Q: What chemical problem does this site on the plasmid stabilization system protein ParE from Epilithonimonas pose?

A: Its largely helical surface mixes greasy side chains with acids and bases, so a binder must cover hydrophobic patches without stranding the charges beside them. Every structure and outcome here is a prediction, with no affinity measurement behind it.

Q: The target sequence is: MEIEIVWTDRAEKGLFKTIEYLKSNWTKKEILRLEDNIHKFIERIKLQPSLYPKTIRFKHLHKGMVDENNYIVYKINPKKKQIVIINFRDGKQKSIY

The starting antibody Fv is: VH: EVKLEESGGGLVQPGGSMKLSCATSGFKFRDYNMDWVRQSPEKGLEWVAEIRDKLYRGATYYAESVKGRFTISRDDSKRRVYLQMNTLRAEDTGIYYCTGRDGFTNYFQYWGQGTLVTVSA VL: DVVMTQTPLSLPVSLGNQASISCRSSQSLLFDNGNNYLHWYLQKPGQSPKLLIYKGSNRFSGVPDRFSGSGSGTDFTLKISRVEAEDLGVYFCSQSLDWSITFGSGTKLEIK

Predicted complex (target, then binder):
Amino acid sequence: MEIEIVWTDRAEKGLFKTIEYLKSNWTKKEILRLEDNIHKFIERIKLQPSLYPKTIRFKHLHKGMVDENNYIVYKINPKKKQIVIINFRDGKQKSIY
Amino acid sequence: EVKLEESGGGLVQPGGSMKLSCATSGFKFRDYNMDWVRQSPEKGLEWVAEIRDKLYRGATYYAESVKGRFTISRDDSKRRVYLQMNTLRAEDTGIYYCTGRDGFTNYFQYWGQGTLVTVSA
Amino acid sequence: DVVMTQTPLSLPVSLGNQASISCRSSQSLLFDNGNNYLHWYLQKPGQSPKLLIYKGSNRFSGVPDRFSGSGSGTDFTLKISRVEAEDLGVYFCSQSLDWSITFGSGTKLEIK
């Protein structure tokens, strides 16, 4: 099953912000841990795209925790065989989903 | 079929400049992080520079020995990566390999054939 | 920087025999996620390095099963169960846990 993963600009900005925070305040190990958790998250949704529940506000979007602090919001585009990563966010931020 | 082809090497005097290029094909270039790795008899294999894909907004990282002198860049539309080398020193002599790795991979999956850079007075 | 020490530097071997190459790191390469950030490359004569083994024991695509990686933490081994002529060249280990990726000095596998 070949599903393409596409990140929106908003999701890229969210991830980059987190990576730069970790780089400035922590070590490479925290970055490696986050990257491993994202990789595992992506592999899970490639196998089971609907694994995580839909968001309350946007029924075409799904939300899942990457780790204790971070979550991904994504949508499934079956026509293009794509999963689009809509946002990457710190769980401490107020939910808009 | 993955292909990486370096070019731009040659003979240059200390203090000079040179720009290396790497043409790529056979993979989705914008999803790949690209690195330059060099090899010399004296120091063996040395990582030189990294440029991340769009996910990390093309962030660049450099070995301490080249920081401030070398600049890595990429052109996703042309599927190319570049290494601008300034203020070259004799210890920069070696074969320069272009390498690629996808996603969050942190090992060098694919290597070009290399281009020789000789810095000699 | 993490120092990578390979032994032996030169390994003469008869075709068909087993070869064993050691790599030691100055710091543990085993991370909390269970992965060893240790990789093996082969540079055949006149060629660029090519990935053989990643994360301690995983063979890269197209690598024959006579190659195997083992070890954890600071001590790693690459084994070739039955050496063939195409296996000759220089083997490098590498770590990617630290900010600066570093390589061992290489082990030259050659015919006895």
């Amino acid at each position: 099953m070949e599903i393409e993963i596409v990140w929106t600009d908003r999701a890229e900005k969210g991830l980059f912000k987190t990576i730069e925070y970790l780089k400035s305040n922590w070590t490479k190990k925290e970055i490696l841990r986050l990257e491993d958790n994202i990789h595992k998250f992506i592999e899970r949704i490639k196998l089971q795209p609907s694994l995580y529940p839909k968001t309350i506000r946007f029924k075409h979007l799904h939300k899942g925790m990457v780790d204790e602090n971070n979550y991904i919001v994504y949508k499934i585009n079956p026509k293009k065989k794509q999963i689009v990563i809509i946002n990457f966010r710190d769980g401490k931020q107020k939910s808009i989903y | 079929e993955v292909k990486l082809e370096e070019s731009g090497g040659g003979l240059v005097q200390p203090g000079g400049s040179m720009k290396l290029s790497c043409a790529t094909s056979g993979f989705k270039f914008r999803d790949y992080n690209m690195d330059w790795v060099r090899q010399s008899p004296e120091k063996g294999l040395e990582w030189v520079a990294e440029i991340r894909d769009k996910l990390y907004r093309g962030a660049t990282y450099y070995a301490e020995s080249v920081k401030g002198r070398f600049t890595i860049s990429r052109d996703d539309s042309k599927r190319r990566v570049y290494l601008q080398m300034n203020t070259l020193r004799a210890e920069d002599t070696g074969i320069y390999y272009c390498t690629g790795r996808d996603g969050f991979t942190n090992y060098f999956q694919y290597w070009g054939q290399g281009t020789l850079v000789t810095v000699s007075a | 920087d993490v120092v990578m020490t390979q032994t032996p530097l030169s390994l003469p071997v008869s075709l068909g025999n087993q070869a064993s190459i050691s790599c030691r790191s100055s710091q543990s390469l085993l991370f909390d996620n269970g992965n060893n950030y240790l990789h093996w490359y082969l540079q055949k004569p006149g060629q660029s390095p090519k990935l053989l083994i990643y994360k301690g024991s995983n063979r890269f695509s197209g690598v024959p099963d006579r190659f195997s990686g083992s070890g954890s933490g600071t001590d790693f081994t690459l084994k070739i169960s039955r050496v063939e002529a195409e296996d000759l060249g220089v083997y490098f280990c590498s770590q990617s846990l630290d900010w600066s990726i570093t390589f061992g000095s290489g082990t030259k596998l050659e015919i006895k």

How are residues labelled?

A: Numbering is sequential along each chain. H: and L: mark the antibody's heavy and light chains, and unprefixed residues are the target's. The parent sequence is the best design so far.

Q: Does L:D32E with L:L97E compromise binding relative to the starting sequence?

A: Yes, severely, by prediction. In the parent, L:Asp32 in CDR-L1 pairs with Arg33, and L:Leu97 in CDR-L3 leans on Lys29. The variant has no reliable pose, so the cause is unclear.

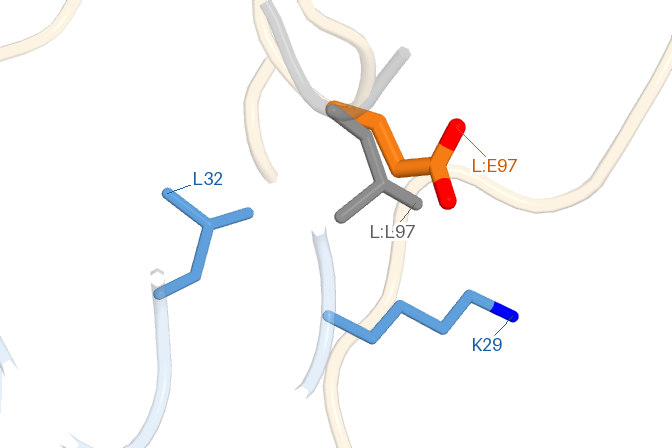
L:L97E near Lys29 and Leu32, with the variant overlaid on the parent's pose, the old side chain gray, the new orange and target residues blue. The close-ups each come from a single predicted structure, whose polar contacts are dashed; a bond that most other predictions lack is treated as absent in the text.

Q: What happens if we go with H:K54A and L:Y37Q?

A: Predicted binding is roughly unchanged, and the parent stays. CDR-H2 loses its salt bridge to Glu12, while L:Gln37 gives up Leu32 and only grazes Asp36. A new hydrogen bond from L:Asn33 to Asp36 may compensate.

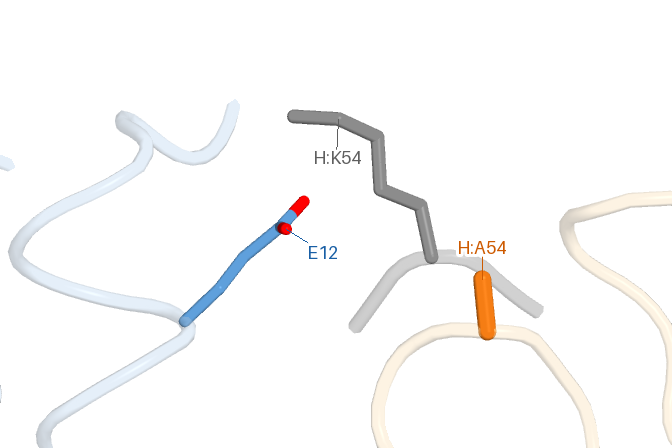
H:K54A beside Glu12.

Q: How would you characterise the impact of H:R52K with L:F31L?

A: The modelled complex is stabilised, and this becomes the parent sequence. H:Lys52 all but loses arginine's salt bridge to Glu35, and L:Leu31 keeps Lys29 and Arg33 but releases Leu32. Meanwhile H:Phe104 in CDR-H3 reaches Trp7 and Ile42, and framework H:Tyr61 hydrogen-bonds to Lys23. Smaller side chains may let the antibody settle better.

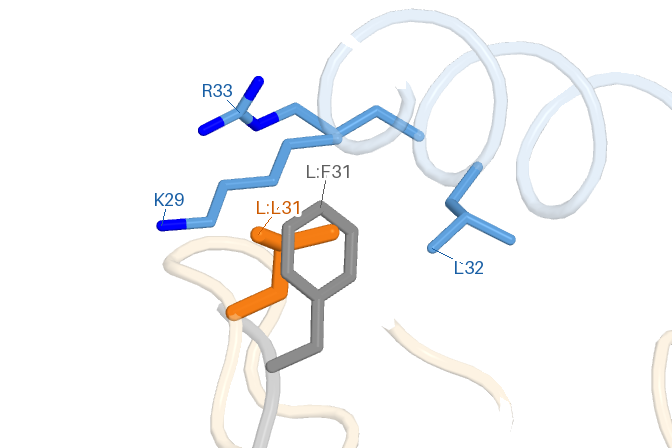
L:F31L among Lys29, Leu32 and Arg33.

Q: Does H:R57E with L:W99Q compromise binding?

A: Yes, it is predicted to. H:Glu57 still touches Phe16, but L:Gln99 loses tryptophan's contact with Ile31, and CDR-L3's backbone hydrogen bonds to Lys28 disappear. An acid near Glu12 might also be unwelcome, though the two effects cannot be separated.

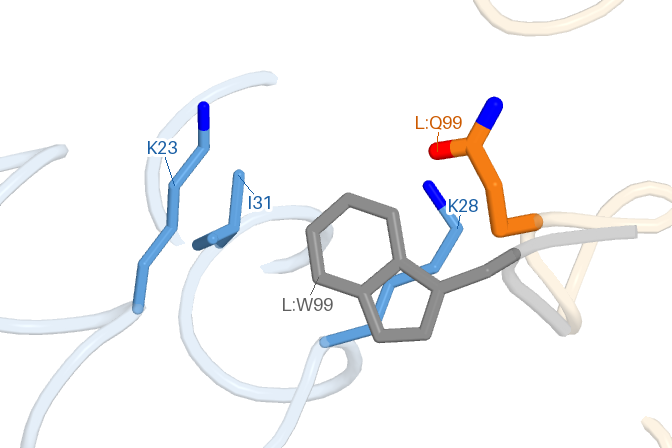
L:W99Q near Lys23, Lys28 and Ile31.

Q: What happens with H:F104Q?

A: Predicted binding weakens. The phenyl ring lies against Trp7, Leu15, Glu35, Ile38 and Ile42, whereas glutamine merely brushes Glu35 and His39. A polar amide presumably leaves this mostly hydrophobic pocket unfilled.

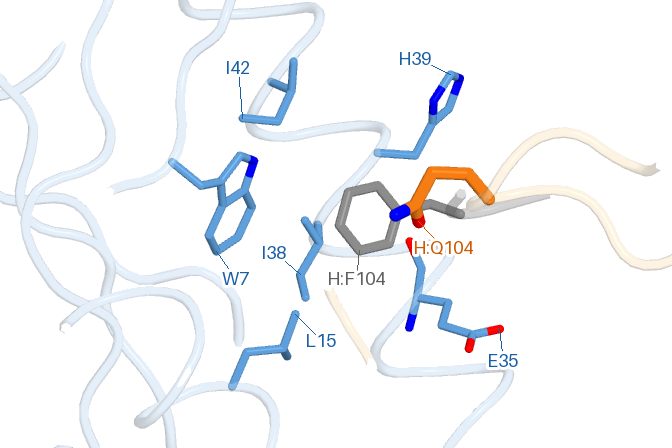
H:F104Q amid Trp7, Leu15, Ile38 and Ile42.

Q: How do H:F104H and L:Y37V affect the bound state?

A: It is strongly destabilised in the model, with no dependable pose. Histidine is smaller and more polar than the pocket's phenylalanine, and valine cannot reproduce L:Tyr37's hydrogen bond to Asp36. Either could contribute.

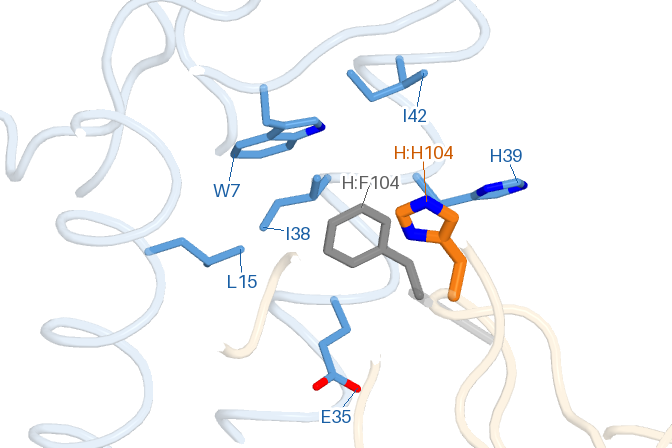
H:F104H amid Trp7, Leu15, Ile38 and Ile42.

Q: Does H:R57G with H:F104W compromise binding?

A: Yes, the prediction is weaker. Tryptophan keeps the pocket contacts and adds His39, but H:Gly57 nearly abandons Phe16, and the H:Tyr61 bond to Lys23 goes. The cost could lie in the missing side chain or the bulkier ring.

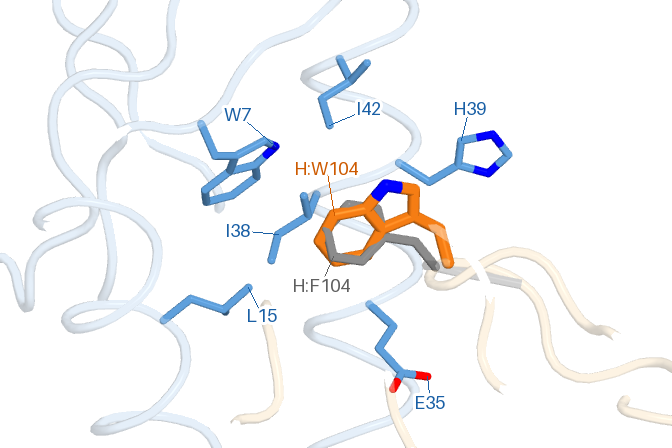
H:F104W amid Trp7, Leu15, Ile38 and His39.

Q: What happens if we choose H:R57Y and H:F104L?

A: Computed binding falls. H:Tyr57 spreads over Glu12, Lys13 and Phe16, but H:Leu104 misses Trp7, Leu15 and Ile42, and L:Tyr37 loses Asp36. Leucine may be greasy enough yet too short.

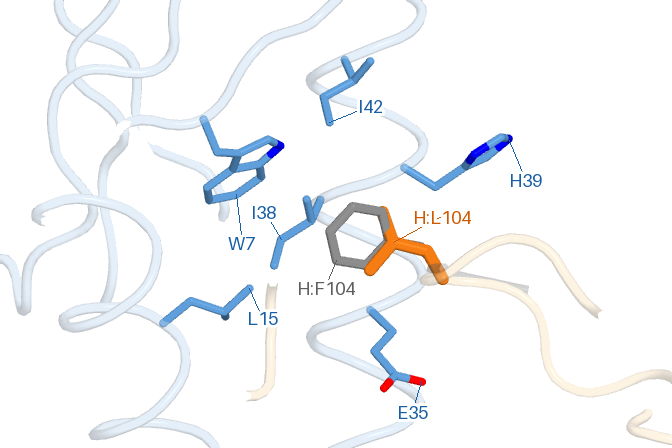
H:F104L amid Trp7, Leu15, Ile38 and Ile42.

Q: How would you characterise L:L31W?

A: It greatly destabilises the predicted complex. Tryptophan stays against Lys29 and hydrogen-bonds to its backbone, but loses leucine's contact with Arg33. The large ring probably fits poorly against this helix.

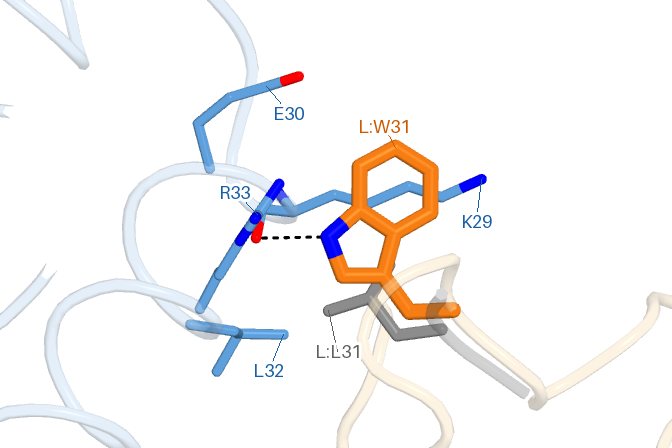
L:L31W beside Lys29, Glu30, Leu32 and Arg33.

Q: Does L:D32T with L:N33F compromise binding?

A: Yes, according to the model. L:Thr32 touches Arg33 and bonds to Asp36, but the salt bridge is gone. L:Phe33 trades its predecessor's Asp36 hydrogen bond for contact with Asp36, Asn37 and Lys40, while H:Phe104 slips off Ile42. Covering this polar patch seems a poor substitute for pairing its charges.

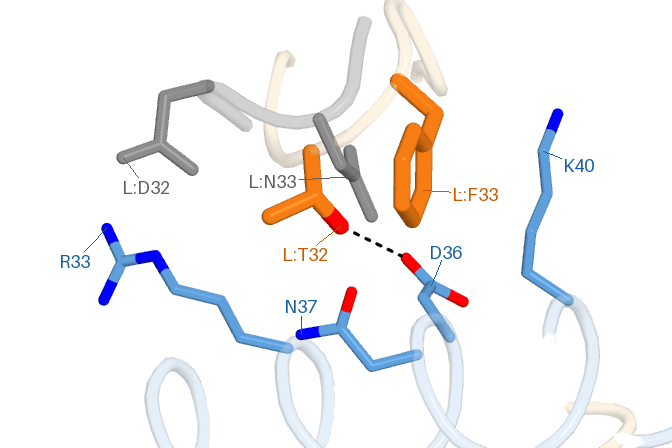
L:D32T and L:N33F near Arg33, Asp36, Asn37 and Lys40, with the parent overlaid on the new pose.

Q: What happens with L:D32W and L:Y37R?

A: Predicted binding gets much weaker, and no credible pose emerges. The substitutions remove both Arg33's acidic partner and the ring lying against Leu32 and Asp36, but their shares of the damage are unknown.

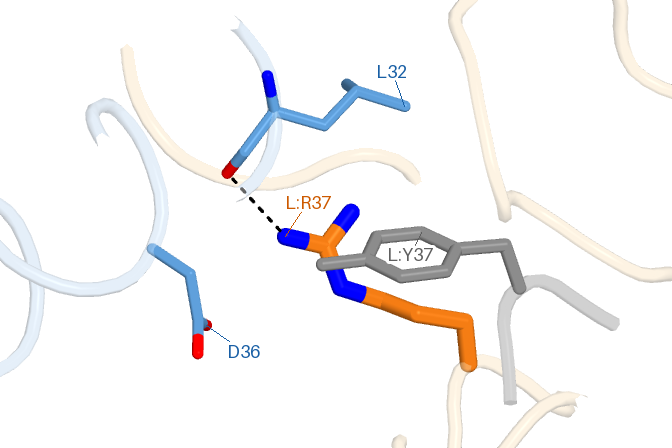
L:Y37R near Leu32 and Asp36.

Q: What is the impact of L:L31F on the bound state?

A: It is sharply destabilised in the prediction. Phenylalanine regains Leu32, but H:Phe104 loses Trp7 and Leu15, and L:Tyr37 loses its bond to Asp36. This reversion shows that leucine matters, at least alongside H:Lys52. A ring here may push the antibody out of position.

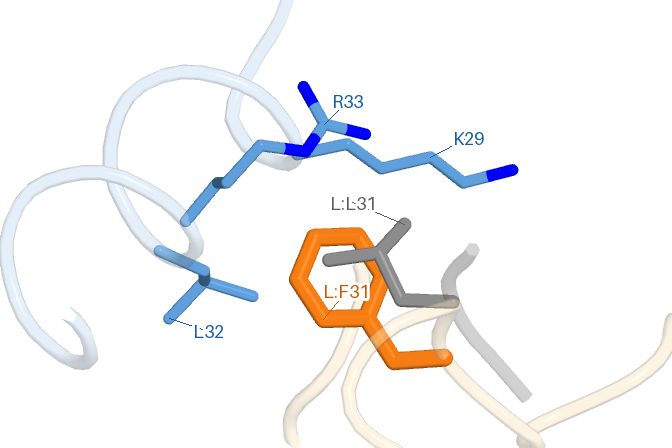
L:L31F among Lys29, Leu32 and Arg33.

Q: Does H:N106Q compromise binding?

A: No, it is predicted to match the parent, which stays. The longer CDR-H3 amide keeps Leu32 and adds a hydrogen bond to Glu35, perhaps worth little more than the bonds to water it replaces.

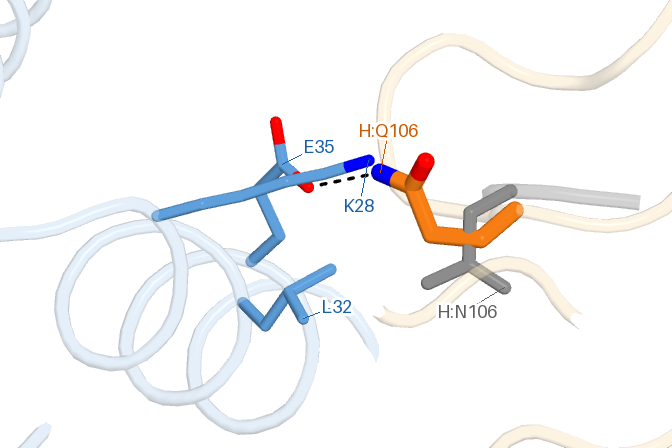
H:N106Q near Lys28, Leu32 and Glu35.

Q: What happens if we go with H:K54Y?

A: Predicted binding improves, giving a new parent sequence. Tyrosine rests against Glu12 without lysine's salt bridge, and H:Thr105 gains His39. Together with the earlier alanine variant, this suggests that the charge is dispensable and a broad ring offers a better surface.

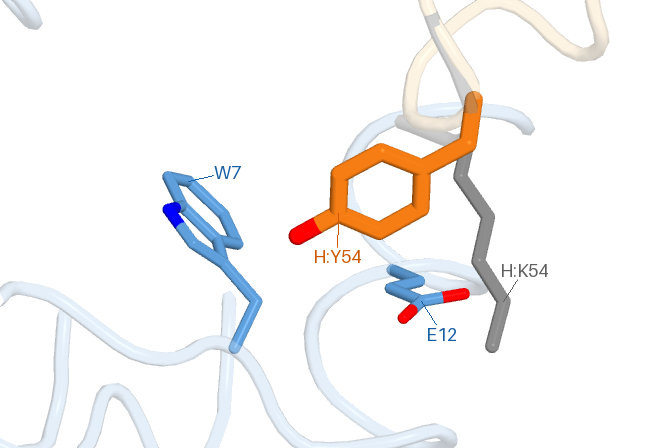
H:K54Y beside Trp7 and Glu12.

Q: How would you characterise H:Y56F with L:S96G?

A: The modelled complex is heavily destabilised. H:Phe56 keeps Ile19 but lacks the hydroxyl that bonded to Glu35. L:Gly96 retains the backbone bond to Lys28, yet L:Asn33 and L:Tyr37 both release Asp36. An unpartnered Glu35 or a looser CDR-L3 could be responsible.

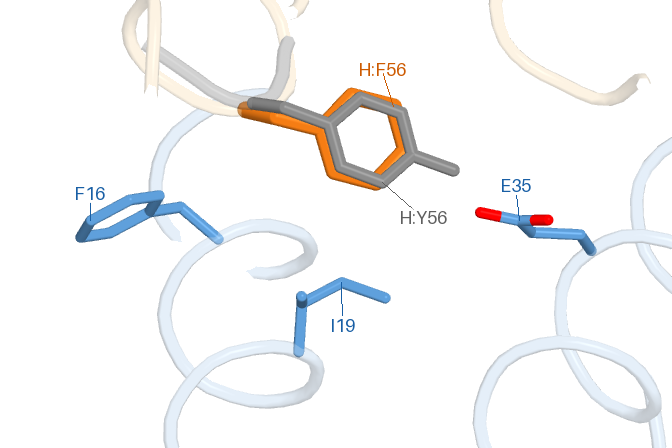
H:Y56F near Phe16, Ile19 and Glu35.

Q: Does H:F104Y with L:Y37F compromise binding?

A: Yes, the predicted loss is large. H:Tyr104 retains only Ile38 and His39, and L:Phe37 keeps Leu32 but loses Asp36. Plausibly, one hydroxyl intrudes on a greasy pocket while another vanishes from beside an acid.

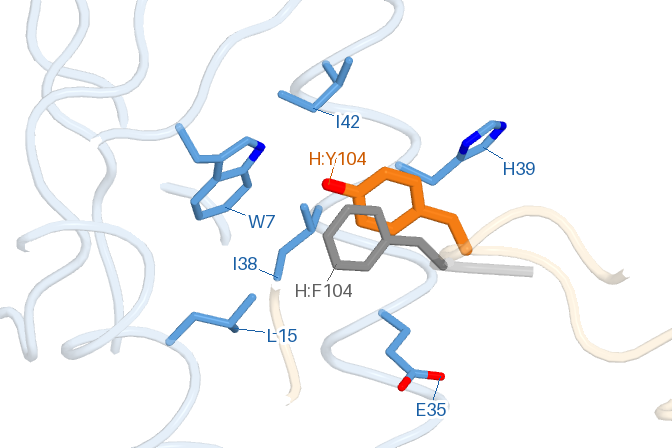
H:F104Y amid Trp7, Leu15, Ile38 and His39.

Q: What happens with H:Y56R and L:W99Q?

A: Predicted binding improves, and both substitutions are kept. H:Arg56 preserves the Ile19 contact and turns the Glu35 hydrogen bond into a salt bridge. L:Gln99 loses Ile31 and scarcely reaches Lys28, CDR-L3's backbone bonds to Lys28 go, and H:Lys52 sits near that like charge. The salt bridge may outweigh these costs, but neither substitution is tested alone.

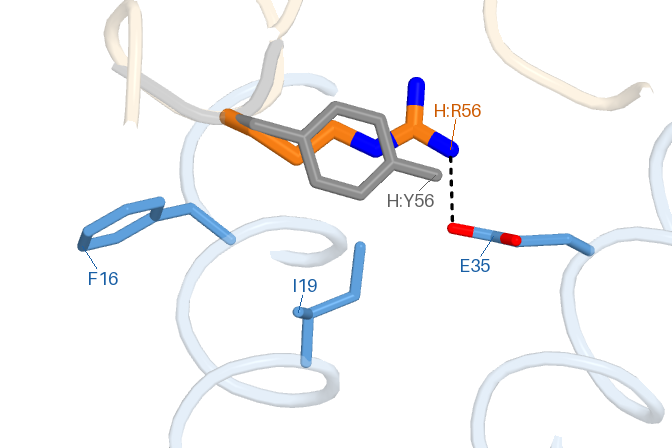
H:Y56R near Phe16, Ile19 and Glu35.

Q: Which design is best overall?

A: That last variant, carrying H:R52K, H:K54Y, H:Y56R, L:F31L and L:W99Q. It has a confidently modelled interface and is predicted to bind far better than the start.

Its sequence is: VH: EVKLEESGGGLVQPGGSMKLSCATSGFKFRDYNMDWVRQSPEKGLEWVAEIKDYLRRGATYYAESVKGRFTISRDDSKRRVYLQMNTLRAEDTGIYYCTGRDGFTNYFQYWGQGTLVTVSA VL: DVVMTQTPLSLPVSLGNQASISCRSSQSLLLDNGNNYLHWYLQKPGQSPKLLIYKGSNRFSGVPDRFSGSGSGTDFTLKISRVEAEDLGVYFCSQSLDQSITFGSGTKLEIK

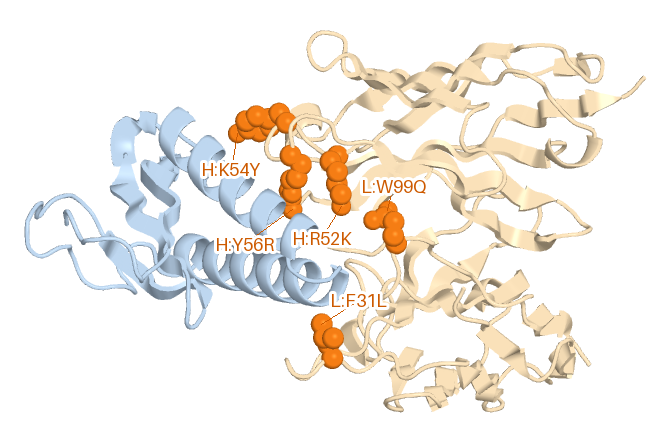
The final complex, with the target pale blue, the binder pale orange and side chains that differ from the start as orange spheres.

Q: What does this target want from a binder?

A: The predictions favor phenylalanine at H:104, filling the pocket around Trp7, Leu15, Ile38 and Ile42, with H:Leu55 alongside. They favor compact leucine at L:31 and tyrosine at H:54 against Glu12. The best design also partners the surrounding charges: H:Arg56 with Glu35, L:Asp32 with Arg33, and L:Asn33 and L:Tyr37 with Asp36, while H:Arg57 covers Phe16 and pairs with Glu12. Most of those preferences are less certain because they rest on paired substitutions.

The predictions argue against aromatic bulk at L:31, polar or shorter side chains at H:104, and leaving Arg33, Glu35 or Asp36 without a partner. An added contact appears to be worth little if it unseats the rest of the interface.